# Editing a minibinder against the Rieske iron-sulfur subunit

The target is the cytochrome bc1 complex Rieske iron-sulfur subunit from Streptomyces chumphonensis.

Target sequence: MTRDEQRHPRRRTALRGAAAGAALAAGGSALSGCGRPGETATPPPSTPTAPVELGAADEVPVGGAHAFRDAKVVVSQPEPGRYRAFSAVCTHEGCAMFALRESAIVCSCHGSSFDTTTGEVLTGPAREPLPEIPVRVEGDGLVAG

Starting binder: QDMYMFREDEKGDWSVYNFSAMRKVLEKRSPELLKEFKEMEKRYEKYLESGNYSEEEEKKFFKEYEEINKKLRAQ

Modelled complex:
Amino acid sequence: MTRDEQRHPRRRTALRGAAAGAALAAGGSALSGCGRPGETATPPPSTPTAPVELGAADEVPVGGAHAFRDAKVVVSQPEPGRYRAFSAVCTHEGCAMFALRESAIVCSCHGSSFDTTTGEVLTGPAREPLPEIPVRVEGDGLVAG
Amino acid sequence: QDMYMFREDEKGDWSVYNFSAMRKVLEKRSPELLKEFKEMEKRYEKYLESGNYSEEEEKKFFKEYEEINKKLRAQ
Repeated sequence: MTRDEQRHPRRRTALRGAAAGAALAAGGSALSGCGRPGETATPPPSTPTAPVELGAADEVPVGGAHAFRDAKVVVSQPEPGRYRAFSAVCTHEGCAMFALRESAIVCSCHGSSFDTTTGEVLTGPAREPLPEIPVRVEGDGLVAG
Repeated sequence: QDMYMFREDEKGDWSVYNFSAMRKVLEKRSPELLKEFKEMEKRYEKYLESGNYSEEEEKKFFKEYEEINKKLRAQ
């Protein structure tokens, strides 16, 4: 038995359990995180209001996806040089998302998940798709917005 | 189902690599790279089936995947 087998939850192979633990931690604290009606503040922006430099375009795998945590944008590259970007702000309660699981980005607040290529809801409680954000290549980098 | 490889970079940003999606791209774009990719895909599948996880082996597969990616970008 190797030590690597004892650390499988962090492996980057088809380890389905690696992200599942985050979804199960949403017990009582998730309820306290839900939006309260008395909050009249403007919802957090779900999309950039001005162009944002994300990072290197080659960080997005061909046929895969990359979550740019700081910008709150997830980008997929379904064809070489063709990028699709979506807000990584969950449409349920505005939680930022950064965990990827197979073809999805997953919200740790209440377990919503969204397809990284289309932005469609895969698992509720969210009911609206992620907003698509215009994205382009400038030099070696990606710019969203 | 599809086979996936996941990587977290030093900033904590996640990437996912979808083998099936990449194979479909290569089928359209490069028969030469597709052949190389299918050989790697077979070895990765056997690696997963072995149950003998190794960070060193995962880094090698990641580097090999990225080399195919680079060759594709250069076309």

None of these binders has been made or tested, so all structures and binding effects are predictions.

## M5Q and D13G

With M5Q and D13G, predicted affinity falls sharply. Binder position 5 has no stable contact either way. The binder's Asp13, however, rests against target His66 and Ala67 and hydrogen-bonds to the Arg69 backbone, whereas glycine only grazes the surface. Losing that anchor is the likelier cause, though the edits aren't separated. The starting design remains the reference.

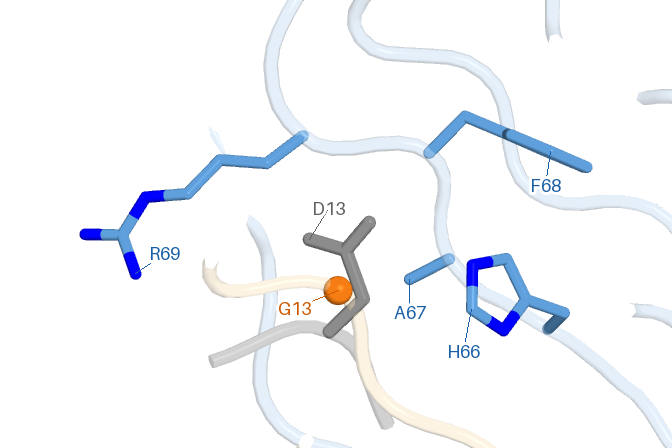
D13G near target His66, Ala67 and Arg69, with the old side chain gray, the new one orange and target residues blue. In every panel, a dashed line is a polar contact in that particular model; the description keeps to bonds found in a majority of the models.

## Y4Q

Y4Q is expected to reduce affinity. Like the tyrosine, glutamine lies against target Glu102, and it adds a hydrogen bond to that residue's backbone. But the binder shifts, and its Ser15 loses a hydrogen bond to the target's Glu59 backbone. The new bond apparently doesn't make up for the ring and the original fit.

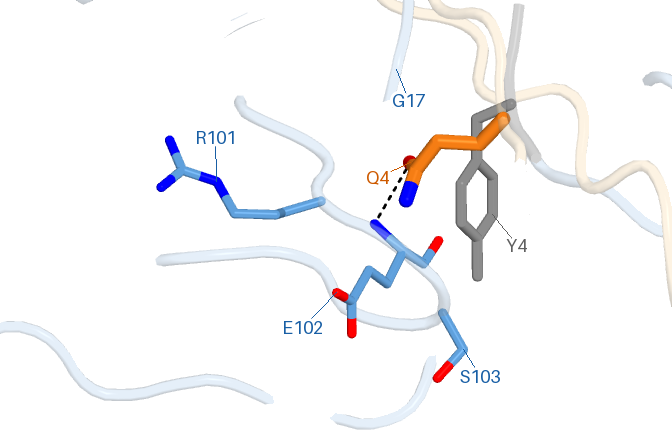
Y4Q beside target Arg101, Glu102 and Ser103.

## N52E

N52E leaves predicted affinity about the same. Neither side chain at this binder loop position holds a contact, so the added charge has no steady partner.

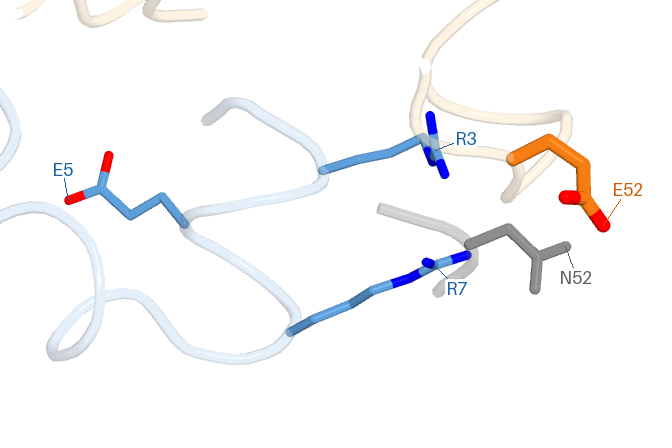
N52E with target Arg3, Glu5 and Arg7.

## Y44E

The modelled interaction is essentially unchanged by Y44E, in the binder's second helix. Neither residue engages the target consistently. As the pose moves, gains such as binder Trp14 reaching target Phe98 may offset binder Ser15 losing touch with target Pro61 and the Glu59 backbone.

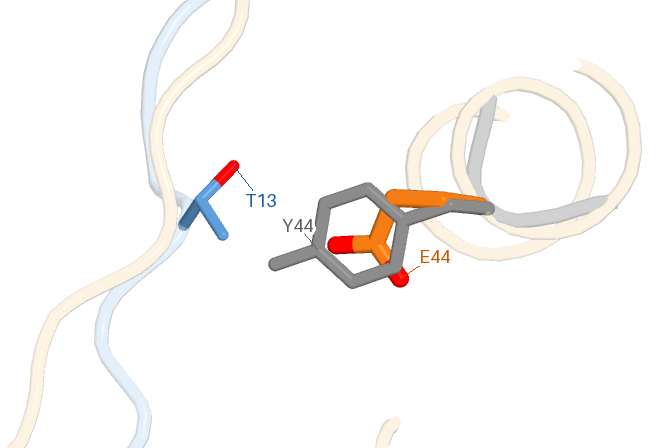
Y44E near target Thr13, with the old binder overlaid on the new pose.

## Y4G and F6W

Together, Y4G and F6W are computed to be neutral. Glycine gives up most of the contact with target Glu102, and tryptophan meets target Arg12 where phenylalanine lay against Arg101 and Glu102. The binder's second strand may compensate: Trp14 reaches target Phe98, Val16 reaches Arg101, and Asn18 hydrogen-bonds to the Glu102 backbone.

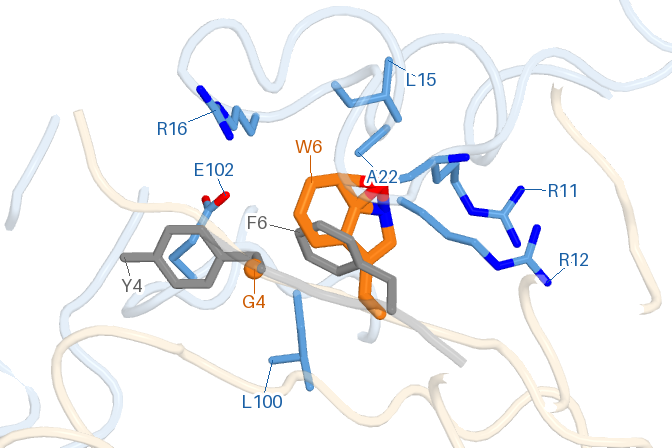
Y4G and F6W with target Arg12, Leu100 and Glu102.

## D2N and M40F

Predicted affinity holds level with D2N and M40F. Neither binder position makes a lasting target contact before or after, and the reference is still the starting design.

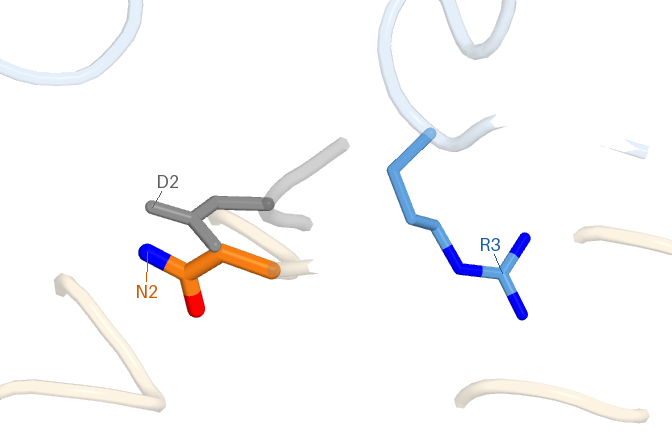
D2N with target Arg3.

## F6E and S15T

F6E with S15T is expected to enhance affinity. Binder Glu6 trades the phenylalanine's packing for a salt bridge with target Arg10, while binder Tyr4 now reaches Arg101. Thr15 keeps the serine's contact with target Pro61 and hydrogen bond to His66, but drops the bond to the Glu59 backbone.

An acid suits the target's arginine-rich stretch, and threonine's branched side chain favors a strand, so either edit could be responsible. This variant becomes the reference.

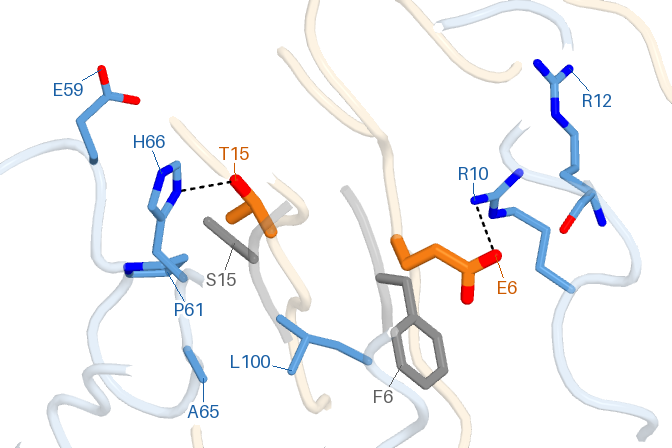
F6E and S15T with target Arg10, Glu59, Pro61 and His66.

## E6D and N18Q

The modelled interaction gets much weaker with E6D and N18Q. No reliable binding arrangement emerges, so the new contacts are unknown. Aspartate may be too short for the salt bridge to target Arg10. Glutamine may be too long where binder Asn18 skims target Gly63, Gly64, Glu102 and Ser103. The pair can't tell these explanations apart.

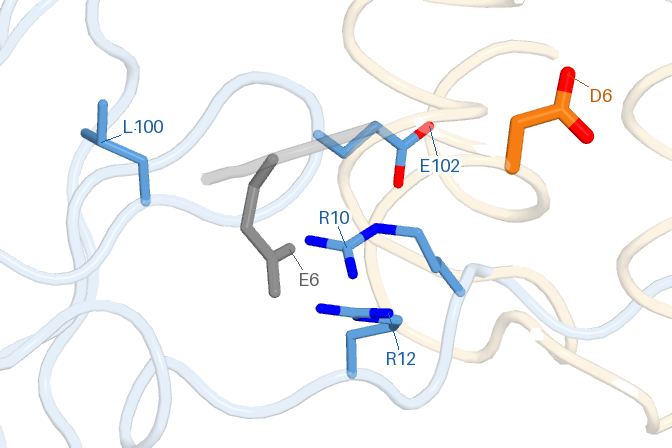
E6D near target Arg10 and Arg12, with the variant overlaid on the reference pose.

## N18L

N18L alone is computed to be strongly unfavorable, and the binder's placement is again uncertain. Position 18 is therefore sensitive despite its light contacts. Perhaps this end of the binder's strand needs a compact polar side chain, which would count against both leucine and glutamine.

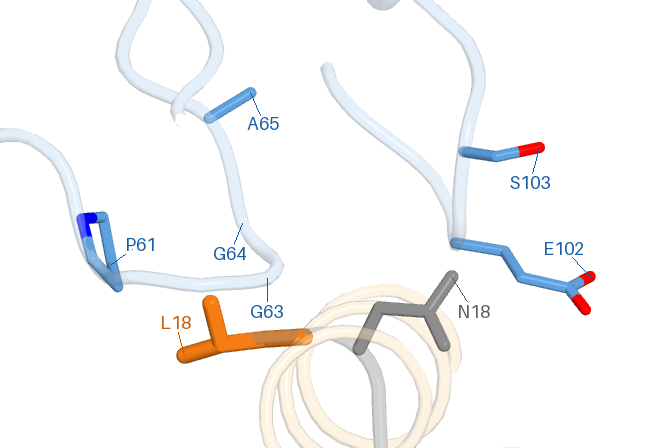
N18L near target Gly63, Gly64, Glu102 and Ser103, with the variant overlaid on the reference pose.

## E49Y

E49Y makes no real difference to predicted affinity. The tyrosine settles against target Pro9, where glutamate had no regular partner, while binder Asp2 slips off target Glu102. Rings pair well with proline, but this contact brings no evident net gain.

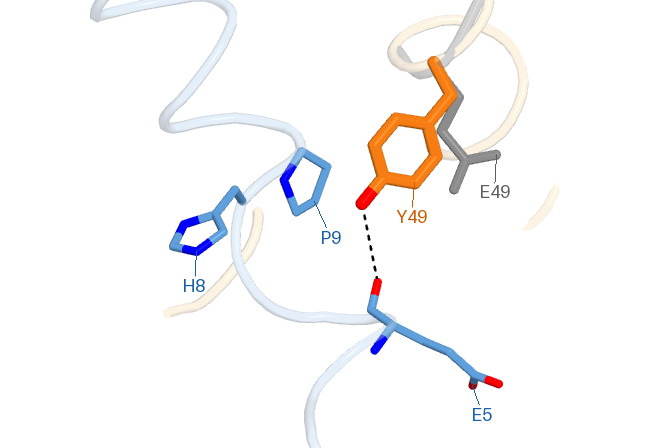
E49Y near target His8 and Pro9, with the old binder overlaid on the new pose.

## N69Y

Predicted affinity is lower with N69Y. In the binder's third helix, Asn69 fits against target Pro61 and Val62 and hydrogen-bonds to the Val62 backbone. Tyrosine still touches Val62, reaches target Asp58 and bonds to Gln77, but loses the backbone bond. Binder Leu72 also comes away from target Val62 and Pro80, suggesting that the bulky ring displaces the helix.

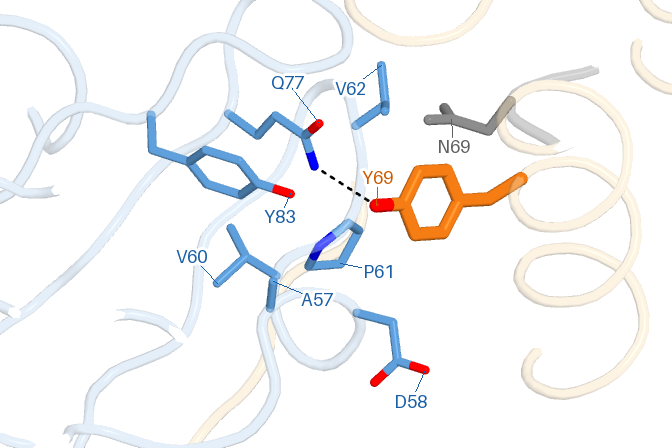
N69Y among target Asp58, Pro61, Val62 and Gln77.

## D2K

D2K is expected to leave affinity about where it is. Lysine removes a like-charge pairing with target Glu102 and still lies against it, but forms no salt bridge. Repulsion at the binder's tip probably costs little.

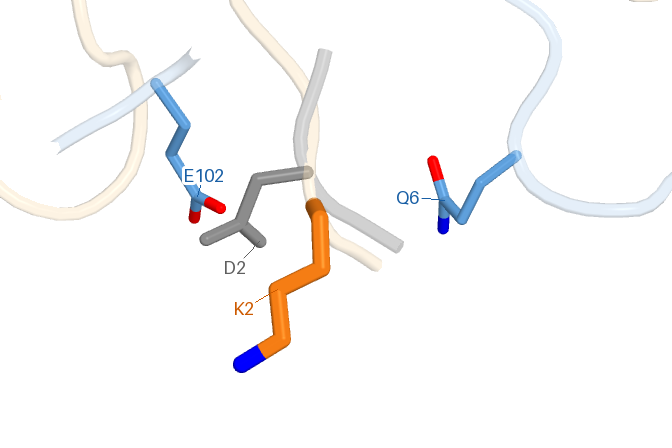
D2K with target Gln6 and Glu102.

## R29W and E55G

R29W with E55G is computed to be neutral. Tryptophan keeps the arginine's contact with target Pro80 but loses its salt bridge to Glu79, and glycine removes only a glancing contact with target Arg16. The ring may compensate for the lost charge pair, or that pair may contribute little.

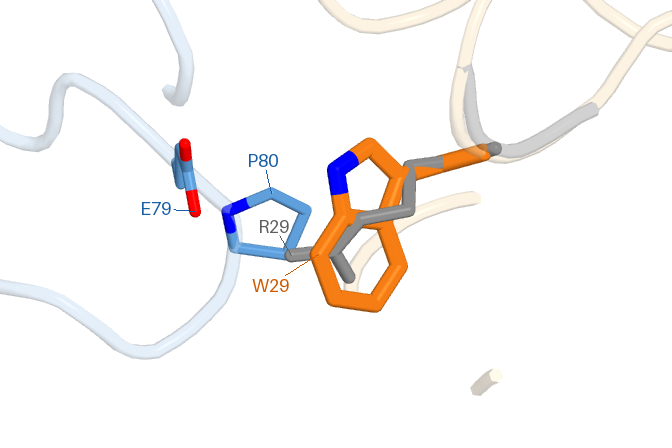
R29W beside target Glu79 and Pro80, with the old binder overlaid on the new pose.

## Y4V and E45Q

Predicted affinity falls with Y4V and E45Q. Binder Tyr4 spans target Arg101 and Glu102, but valine reaches only Glu102, and binder Val16 loses contact with target Ala65. New contacts, including a salt bridge from binder Arg73 to target Asp58, apparently don't compensate. Binder position 45 stays out of steady contact, making Y4V the likelier cause.

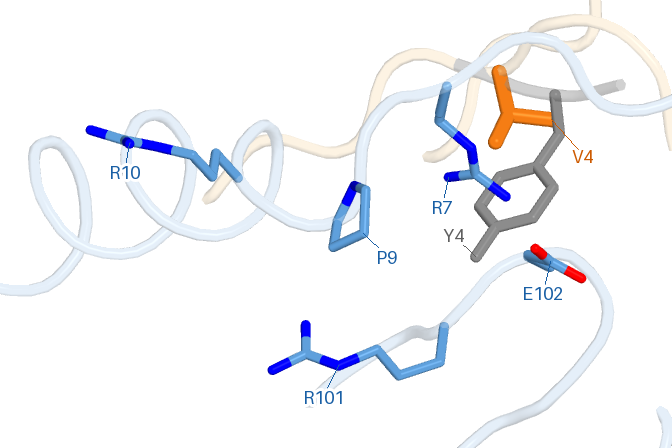
Y4V near target Arg101 and Glu102.

## E45G

With E45G, the modelled interaction is about as strong as the reference's. Neither residue holds onto the target, though binder Trp14 picks up target Arg12. This tolerance adds to the suspicion that Y4V caused the preceding drop.

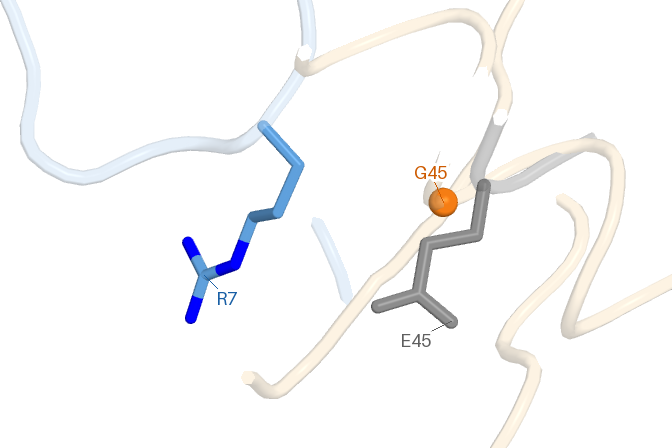
E45G with target Arg7.

## E66M

Predicted affinity rises with E66M. Glutamate has no stable contact here, while methionine lies against target Pro61, taking over from binder Asn69. Binder Tyr65 joins it and hydrogen-bonds to the target's Val62 backbone, and binder Arg73 bonds to target Gln77. A flexible nonpolar side chain suits the proline ring and seems to seat the third helix better. The edit is kept.

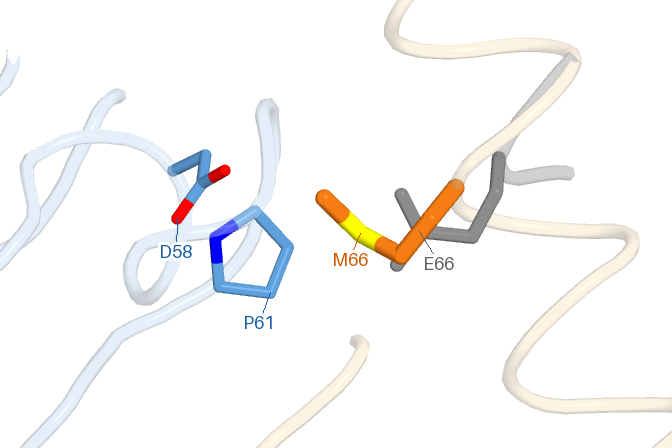
E66M beside target Asp58 and Pro61.

## The resulting design

The best design carries F6E, S15T and E66M. Its predicted affinity is much higher than the starting binder's, and its interface is modelled with confidence.

Final binder: QDMYMEREDEKGDWTVYNFSAMRKVLEKRSPELLKEFKEMEKRYEKYLESGNYSEEEEKKFFKEYMEINKKLRAQ

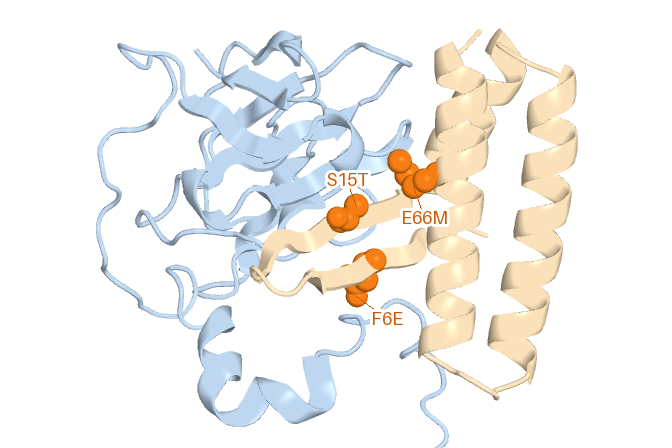
The final complex, with the target pale blue, the binder pale orange and side chains that differ from the start as orange spheres.

## What this target wants from a binder

The predictions favor a binder strand that pairs with the target's own, with binder Trp14 and Val16 making backbone hydrogen bonds to target Ala67 and Ala65. Their hydrophobic side chains cover target Leu100, and Trp14 also reaches Phe98 and Ala99. Around them, keep the binder's short polar residues: Asp13 for target His66 and the Arg69 backbone, Thr15 for His66, and Asn18 beside Glu102.

The target's Pro61, Val62 and Pro80 are modelled to prefer nonpolar cover, supplied by binder Tyr17, Met22, Val25, Tyr65, Met66 and Leu72. Binder Asn69 fits compactly against the Val62 backbone, while Arg73 hydrogen-bonds to target Gln77 and Tyr83.

Binder Tyr4 is worth keeping over target Arg101 and Glu102, although its loss is tolerated alongside F6W. The case for binder Glu6 is less certain, since it arrives with S15T and its salt bridge is absent from the final model.

The predictions argue against enlarging binder position 69, against leucine at 18 and, less directly, against glutamine at 18 or glycine at 13. The edits tried at binder positions 2, 40, 44, 49 and 52 offer no computed gain, so the strand pairing and the Pro61 patch deserve attention first.